# Fitting a nanobody to holo-[acyl-carrier-protein] synthase

A phenylalanine sits in a loop of bacterial holo-[acyl-carrier-protein] synthase, beside helices rich in arginine. This enzyme is our target, and the binder is a nanobody. Every structure and binding outcome here is computed, not measured.

Target sequence: MAILGLGTDIVEISRIQAVVERTGERLARRILSPSEWQHYQQHQQPVRFLAKRFAVKEAAAKAFGTGIRNGLAFNQFEVVNDALGKPTLRLHSRAAELAVELGVKSLHVTLADERRYACATVIIES

Starting nanobody: QVQLVESGGGVVQPGRSLRLSCAASGFDIVLYNMGWYRQAPGKQRELVARIKHLSTDTNYADSVKGRFTISRDNSKNTMYLQMNSLKPEDTAVYYCAAQDPFGLGSGIDHWGQGTQVTVSS

Predicted complex (target, then binder):
Amino acid sequence: MAILGLGTDIVEISRIQAVVERTGERLARRILSPSEWQHYQQHQQPVRFLAKRFAVKEAAAKAFGTGIRNGLAFNQFEVVNDALGKPTLRLHSRAAELAVELGVKSLHVTLADERRYACATVIIES
Amino acid sequence: QVQLVESGGGVVQPGRSLRLSCAASGFDIVLYNMGWYRQAPGKQRELVARIKHLSTDTNYADSVKGRFTISRDNSKNTMYLQMNSLKPEDTAVYYCAAQDPFGLGSGIDHWGQGTQVTVSS
């Protein structure tokens, strides 16, 4: 088993807030999967929720090493918490196909946030 | 309908400055990776400067570092390229470009029609 990629991203939450205030729902609609969108609409801290999801998906794109192109999109990466509340990453469509092509067997996700920032790290391994 | 319209090109002497503008409509530039490209006669189109979606992160071609500055004004939905210390080698058609960082496309999703910059002695 080998690490195929690692990515990390840090996002300033106030920047996400400024964009949400300017663009309304358009940012969230471009970032979130349908399931994540439903949680976002119900969330008590929607901007922080969005910032954390953005950070994970940026980190995932970095871990794959390709960025978001060639049929990849952020809404193909879905953050799902397991029964213990641990974040995991579910892949759909082109993202799922790419993972198979690269021989990815496991993805690991971690999330942290502070007053001003959200940070995520993604590791993909074979 | 997505539209990118460049302006601010012209003929200038070496060492002078120009500021290019790219007015965007049909989308929010803050949500896109925005960039300036240029194409000199007989050459391939090349990246000049890029500004990342949702941030102030910028990237420049080595040939323009320290002379050119990319910026955007989200309230006007407009991107700028400040070009200082212009050289004859900067003569080209300059294009603004938008890449949807969240979408399915490959490479640049939208191009402007271009504006001519000519630097001549």
């Amino acid at each position: 088993m080998a690490i195929l990629g690692l990515g990390t991203d840090i996002v300033e939450i106030s920047r996400i807030q400024a964009v949400v205030e300017r663009t309304g729902e358009r940012l969230a609609r471009r970032i979130l999967s349908p399931s994540e969108w439903q949680h976002y609409q119900q969330h008590q801290q929607p901007v922080r929720f969005l910032a954390k999801r953005f950070a994970v998906k940026e980190a995932a794109a970095k871990a794959f090493g390709t960025g978001i192109r060639n049929g990849l999109a952020f809404n193909q990466f879905e953050v799902v918490n397991d029964a213990l509340g641990k974040p995991t990453l579910r892949l759909h469509s082109r993202a799922a196909e790419l993972a198979v092509e690269l021989g990815v067997k496991s993805l690991h996700v971690t999330l942290a946030d502070e007053r001003r920032y959200a940070c995520a790290t993604v590791i993909i391994e074979s | 309908q997505v539209q990118l319209v460049e302006s601010g090109g012209g003929v200038v002497q070496p060492g002078r400055s120009l500021r290019l503008s790219c007015a965007a409509s049909g989308f929010d530039i803050v949500l896109y990776n925005m960039g300036w490209y240029r194409q000199a006669p007989g050459k391939q189109r090349e990246l000049v400067a890029r500004i990342k979606h949702l941030s102030t992160d910028t990237n420049y071609a080595d040939s323009v570092k320290g002379r050119f500055t990319i910026s955007r004004d989200n309230s006007k939905n407009t991107m700028y390229l400040q070009m200082n210390s212009l050289k004859p080698e900067d003569t080209a058609v300059y294009y603004c470009a938008a890449q949807d960082p969240f979408g399915l496309g490959s490479g640049i999703d939208h191009w402007g029609q271009g504006t001519q910059v000519t630097v001549s002695s």

Numbering runs sequentially along each chain, without an antibody scheme. Each design is made from the current lead, initially the starting nanobody, and compared with it.

## Design 1

Would we regret changing leucine 104 to tryptophan in the binder's CDR3 loop?

Prediction: Not really; computed binding is about the same. Neither version has a reliable modelled position on the target, so we cannot say what the larger ring touches. Leucine stays.

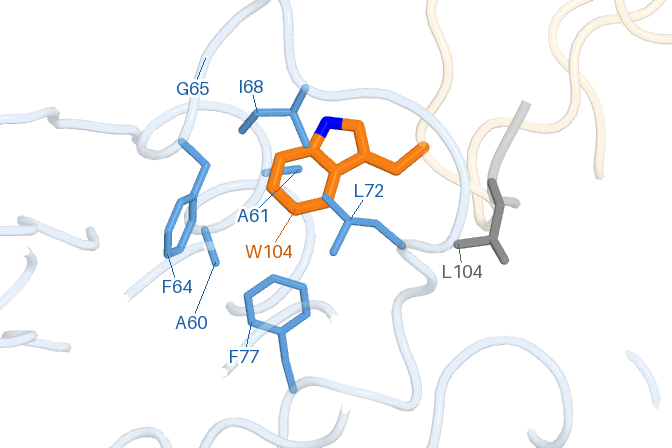
Leucine 104 (gray) to tryptophan (orange) near target Ala61, Ile68 and Phe77 (blue), with the old binder laid onto the new pose. In every panel, a dashed line is a polar contact in that particular model; the discussion ignores those that don't recur across predictions.

## Design 2

Does leucine 104 to glutamine make this a weaker binder?

Prediction: Not weaker, just about equivalent in the model. A polar amide leaves the binder's placement as uncertain as before, and the change is set aside.

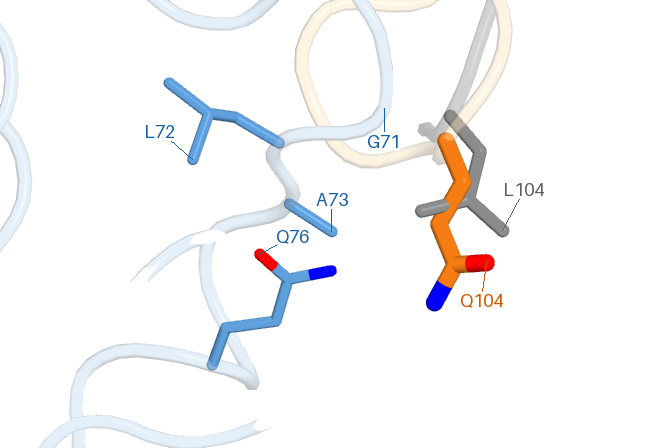
Leucine 104 to glutamine, with target Gly71, Leu72, Ala73 and Gln76.

## Design 3

Does glycine 105 to methionine, in CDR3, retain, exceed or fall short of the current lead's binding?

Prediction: It roughly retains the expected binding. Adding a long, nonpolar side chain produces no dependable pose, so glycine remains.

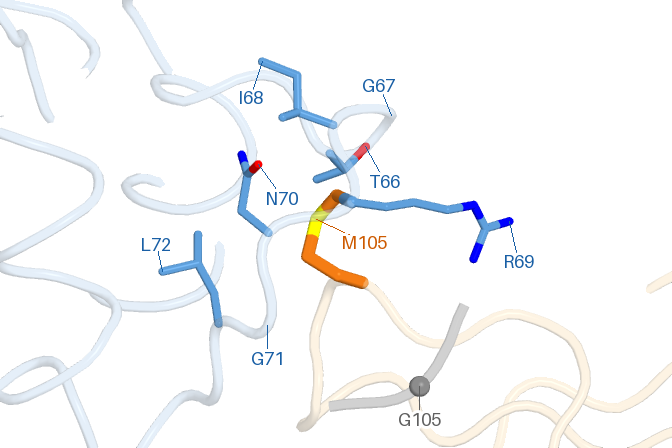
Glycine 105 to methionine near target Ile68, Arg69 and Asn70, with the old binder laid onto the new pose.

## Design 4

Are lysine 52 to histidine in CDR2 and phenylalanine 102 to isoleucine in CDR3 likely to harm binding?

Prediction: Yes, the pair is expected to be harmful. It gives up a dependable positive charge and a phenyl ring, but without a trustworthy pose or separate variants we cannot assign the loss.

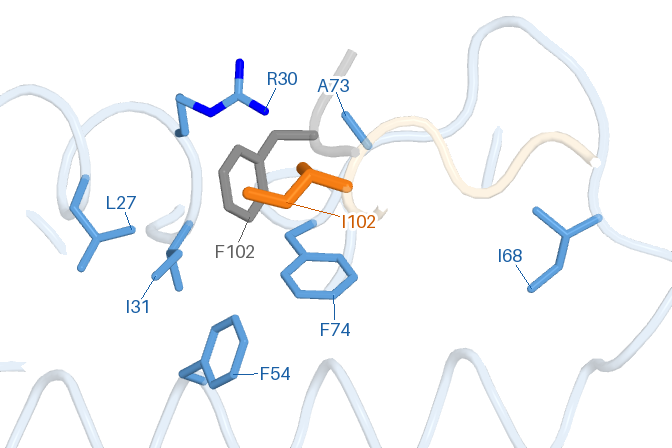
Phenylalanine 102 to isoleucine, with target Leu27, Ile31, Phe54 and Phe74.

## Design 5

How does the leucine 104 to lysine variant bind compared with the current lead?

Prediction: It is modelled to bind much as the lead does. Like bulk and polarity at this position, positive charge leaves the pose unresolved. We keep leucine.

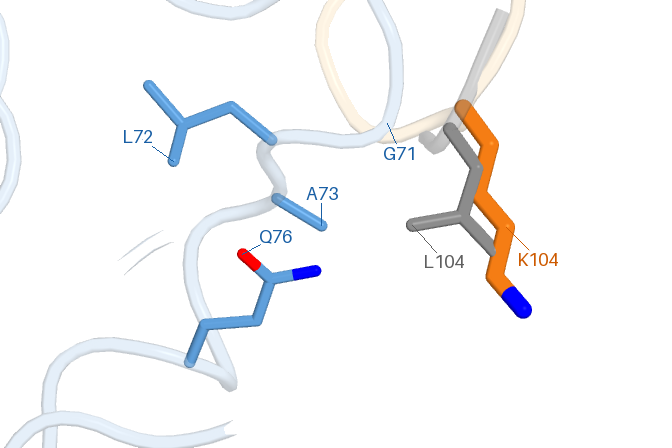
Leucine 104 to lysine, with target Gly71, Leu72, Ala73 and Gln76.

## Design 6

Would we regret ordering leucine 31 to tyrosine in CDR1 together with glycine 105 to histidine?

Prediction: Probably; predicted binding gets worse. Both changes introduce rings with polar groups, but neither binder is placed securely enough for contacts to explain the decline.

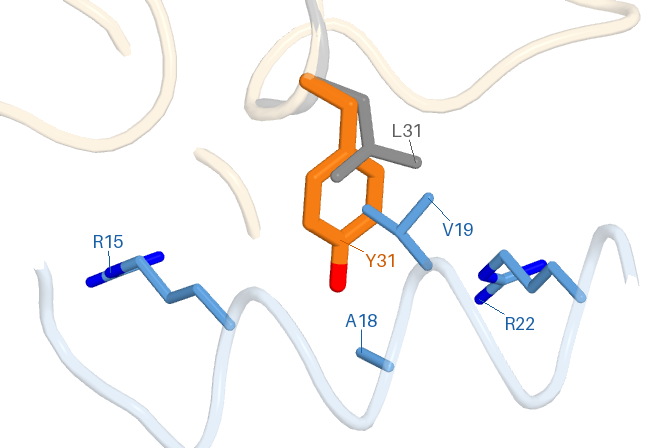
Leucine 31 to tyrosine near target Arg15, Val19 and Arg22, with the old binder laid onto the new pose.

## Design 7

Might aspartate 100 to leucine, in CDR3, make a weaker binder?

Prediction: Yes, a weaker one in the model. Losing a negative charge could be costly near an arginine-rich surface, though with both poses uncertain this is only an inference.

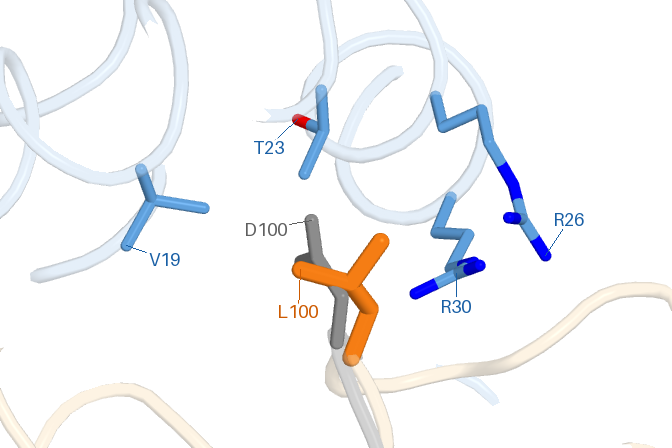
Aspartate 100 to leucine near target Arg26 and Arg30, with the old binder laid onto the new pose.

## Design 8

With leucine 54 to tyrosine in CDR2 and phenylalanine 102 to methionine, does binding match, exceed or fall short of the current lead's?

Prediction: Computed binding falls short. One loop gains a ring and another loses one, with no reliable contacts to say which matters. The starting nanobody remains the lead.

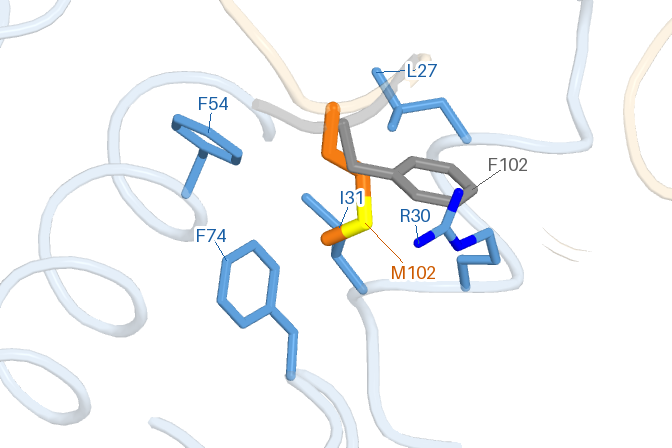
Phenylalanine 102 to methionine near target Ile31, Phe54 and Phe74, with the old binder laid onto the new pose.

## Design 9

Is glycine 103 to isoleucine, in CDR3, likely to harm binding?

Prediction: No, it is expected to help. The binder now has a credible pose, with its Ile103 resting against target Ala73. Glycine is flexible and has no side chain to bury, so branched isoleucine may both restrain CDR3 and offer nonpolar surface to the target loop. This becomes the current lead.

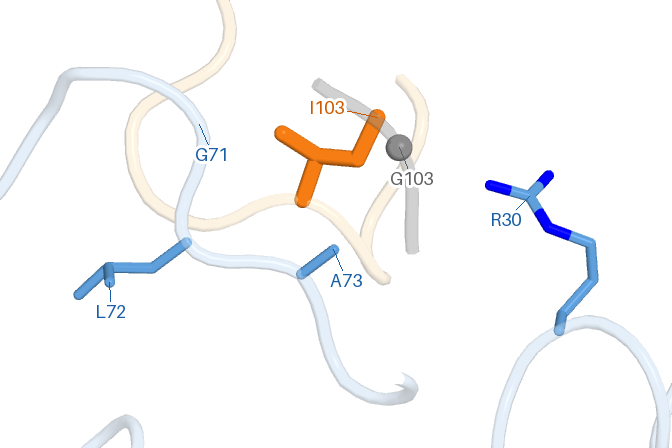
Glycine 103 to isoleucine, with target Arg30, Gly71, Leu72 and Ala73.

## Design 10

How does binding compare after leucine 31 to arginine and phenylalanine 102 to methionine?

Prediction: Modelled binding is far weaker, and the pose becomes uncertain again. In the lead, binder Leu31 lies against target Thr23, Arg26 and Leu27. Binder Phe102 nestles among target Arg30, Ile31, Phe54 and Phe74, with a backbone hydrogen bond to Phe74. The new arginine may repel the target's arginines, and methionine may fill the aromatic pocket poorly; we cannot separate these effects.

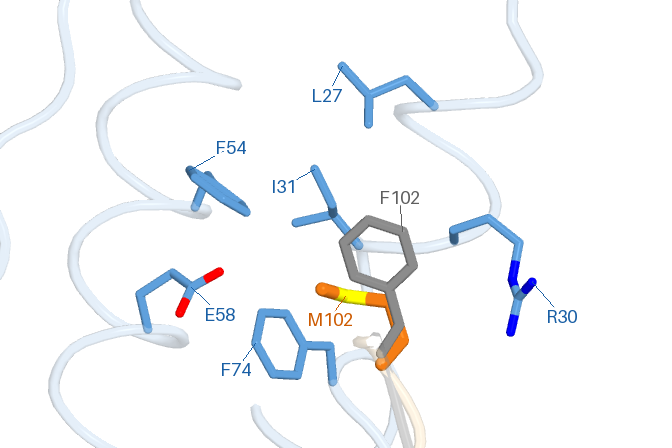
Phenylalanine 102 to methionine near target Ile31, Phe54 and Phe74, with the variant laid onto the earlier design's pose.

## Design 11

Is leucine 31 to phenylalanine a change we would regret?

Prediction: Probably; computed binding worsens. The ring keeps leucine's partners and adds target Val19. Elsewhere, however, binder Asp28 loses target Thr23, binder Val30 loses target Val19, and the binder's framework Asn74 no longer leans on target Arg22. In this lead, the larger side chain may displace its neighbours from the helix.

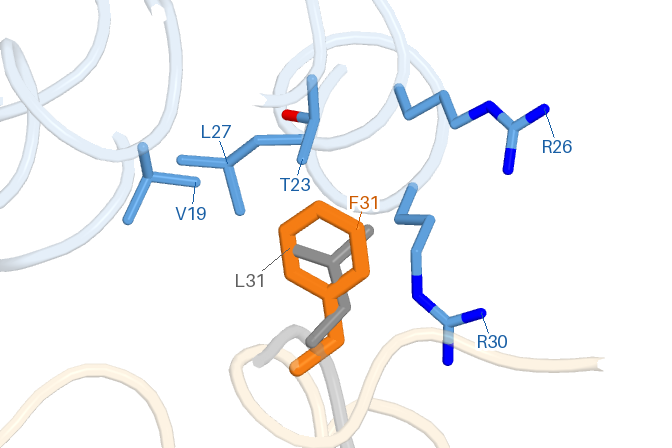
Leucine 31 to phenylalanine, with target Val19, Thr23, Arg26 and Leu27.

## Design 12

Do threonine 56 to serine in CDR2 and proline 101 to glycine in CDR3 weaken the binder?

Prediction: No; predicted binding is stronger, in fact. Before and after, binder position 56 only grazes target Arg15, and position 101 only grazes target Phe74. Elsewhere, binder Lys52 gains a salt bridge to target Glu58, while binder Leu104 leaves target Phe77. The smaller residues may let the loops resettle, though neither earns the credit alone. Both are carried forward.

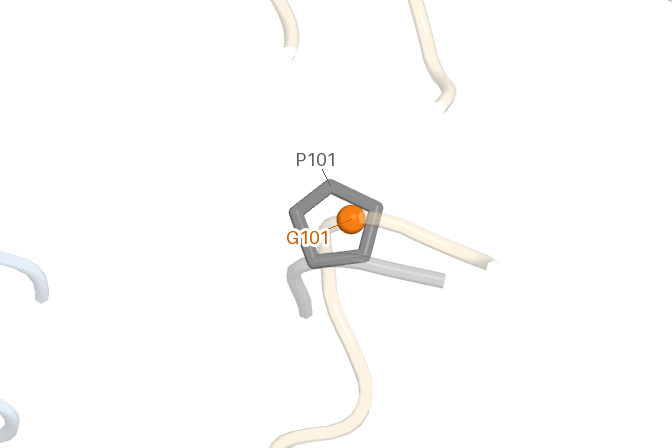
Proline 101 to glycine, with no target residue near enough to draw.

## Design 13

Does leucine 31 to phenylalanine, paired with leucine 104 to isoleucine, retain, exceed or fall short of the current lead's binding?

Prediction: It exceeds it in the model, and both changes are kept. Binder Phe31 adds target Arg26 to its contacts with Thr23 and Leu27. Binder Ile104 keeps target Ala61 and Phe74 but trades packing against Arg69 and Leu72 for Ile68 and Phe77. Its backbone hydrogen bond to Leu72 survives, while that to Gly71 goes. Binder Asp28 and Leu54 also lose target Thr23 and Leu27, respectively.

Since Phe31 alone fares worse in design 11, a better nonpolar fit for Ile104 is a tempting explanation. But the lead has changed since then, so the credit remains uncertain.

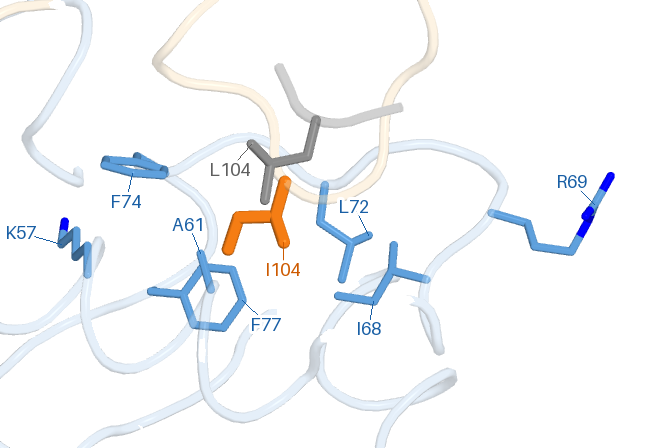
Leucine 104 to isoleucine, with target Ala61, Ile68, Phe74 and Phe77.

## Design 14

Are aspartate 28 to glutamine in CDR1 and phenylalanine 102 to tyrosine likely to harm binding?

Prediction: Yes, harm is expected. Binder Asp28 forms salt bridges with target Arg22 and Arg26, whereas neutral glutamine offers only a hydrogen bond to Arg26. Binder Tyr102 keeps phenylalanine's contacts, and binder Phe31 gains target Arg30. The lost charge pairing, the added hydroxyl or both could be responsible.

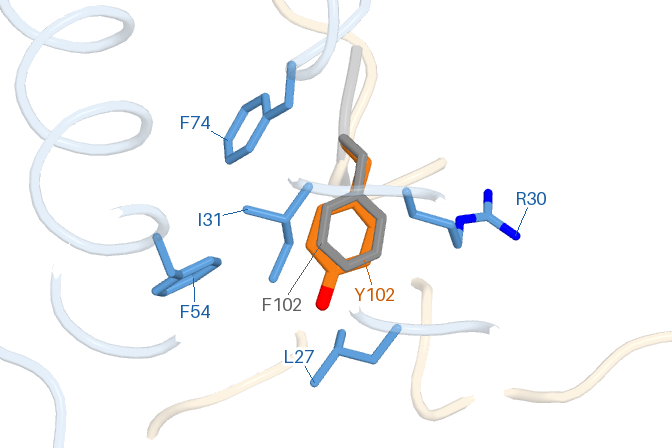
Phenylalanine 102 to tyrosine, with target Leu27, Arg30, Ile31, Phe54 and Phe74.

## Design 15

How does binding compare after valine 30 to isoleucine in CDR1 and leucine 54 to glutamine?

Prediction: Computed binding is weaker than the current lead's. Binder position 30 touches target Val19 either way. At binder position 54, glutamine keeps target Phe54 but loses Val19. An amide may suit this oily patch poorly, although extra bulk at position 30 could also contribute.

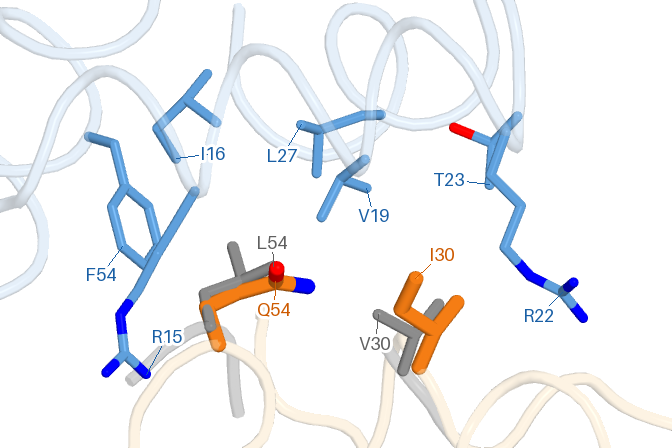
Leucine 54 to glutamine and valine 30 to isoleucine, with target Ile16, Val19 and Phe54.

## Design 16

Would we regret ordering asparagine 33 to isoleucine, in CDR1?

Prediction: No, it improves predicted binding and becomes the current lead. Neither side chain touches the target consistently. Meanwhile, binder His53 loses a hydrogen bond to target Glu58, binder Leu54 loses target Val19, and binder Asp57 approaches the similarly charged target Asp9. These contacts do not explain the gain.

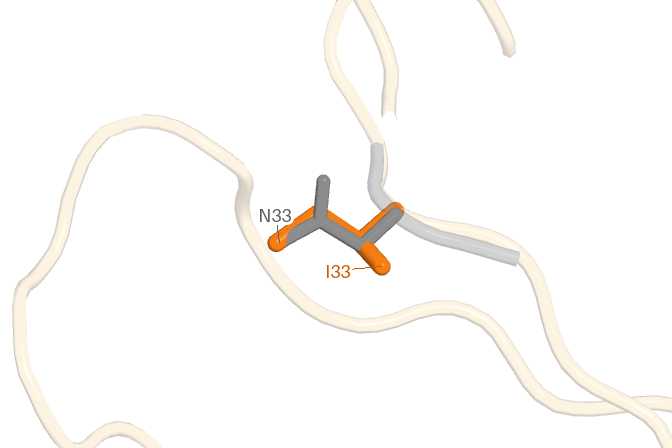
Asparagine 33 to isoleucine, with no target residue near enough to draw.

## Design 17

Can you tell whether leucine 54 to phenylalanine makes a weaker binder?

Prediction: It does, according to the model. The ring keeps leucine's contact with target Phe54 and also reaches target Ile16 and Val19, so lost contacts are not the explanation. Perhaps a rigid ring fits here less comfortably than leucine.

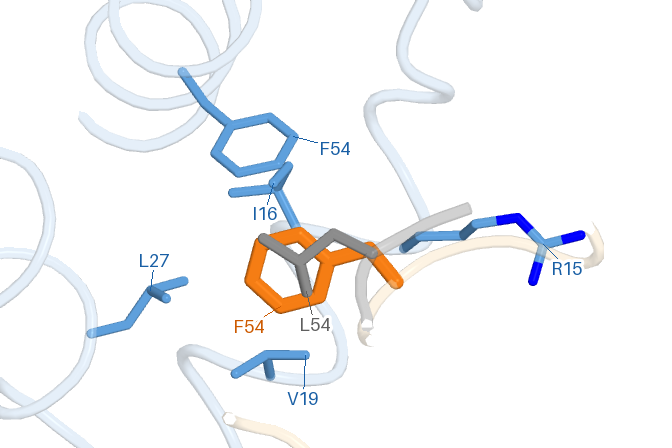
Leucine 54 to phenylalanine, with target Ile16, Val19 and Phe54.

## Design 18

Does phenylalanine 102 to tyrosine, on its own, retain, exceed or fall short of the current lead's binding?

Prediction: Modelled binding falls short. Either ring sits among target Leu27, Arg30, Ile31, Phe54 and Phe74, and the backbone bond to Phe74 persists. Binder Val30, Phe31 and Leu54 even gain contacts with target Arg22, Arg30 and Val19, respectively. A plausible cost is burying a hydroxyl in a largely nonpolar pocket, which may also contribute in design 14.

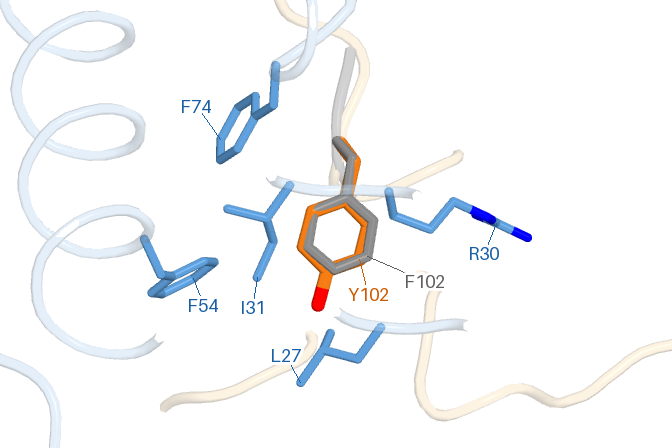
Phenylalanine 102 to tyrosine, with target Leu27, Arg30, Ile31, Phe54 and Phe74.

## What does this target want?

The best overall is design 16, with a confidently modelled interface and far better predicted binding than the start. It carries leucine 31 to phenylalanine, asparagine 33 to isoleucine, threonine 56 to serine, proline 101 to glycine, glycine 103 to isoleucine and leucine 104 to isoleucine.

Final sequence: QVQLVESGGGVVQPGRSLRLSCAASGFDIVFYIMGWYRQAPGKQRELVARIKHLSSDTNYADSVKGRFTISRDNSKNTMYLQMNSLKPEDTAVYYCAAQDGFIIGSGIDHWGQGTQVTVSS

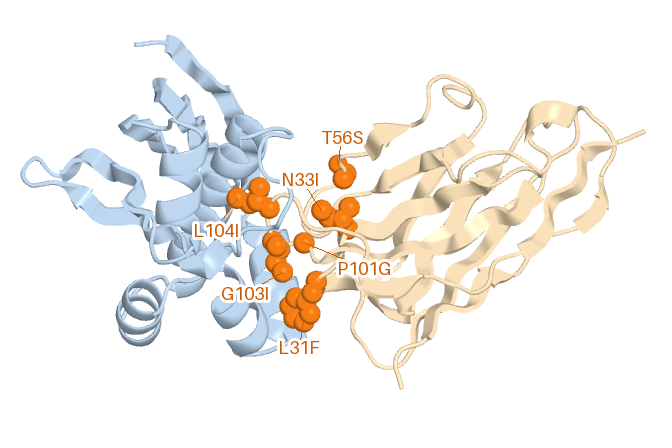
The final complex, with the target pale blue, the binder pale orange and side chains that differ from the start as orange spheres.

The predictions favor a nonpolar stretch in CDR3. Binder Phe102 fills the pocket around target Phe54 and Phe74, binder Ile103 covers target Gly71 through Ala73, and binder Ile104 meets target Ala61, Ile68, Phe74 and Phe77. Backbone hydrogen bonds fasten this stretch to the target loop. Alongside it, binder Val30 and Phe31 lie on the helix from target Val19 to Leu27, while binder His53 and Leu54 rest against target Phe54.

Around this core, the models favor complementary charges: binder Asp28, Asp100 and Lys52 pair with target Arg22, Arg30 and Glu58, respectively. They also favor binder Ile33, and Ser56 together with Gly101, despite little direct contact.

They disfavor tyrosine at binder position 102, phenylalanine at 54 and leucine at 100, and every paired change that removes Phe102, Leu54, Asp28 or Lys52 also fares worse. What the predictions favor is nonpolar side chains of a fitting size with matching charges around them; extra contacts alone do not ensure a gain.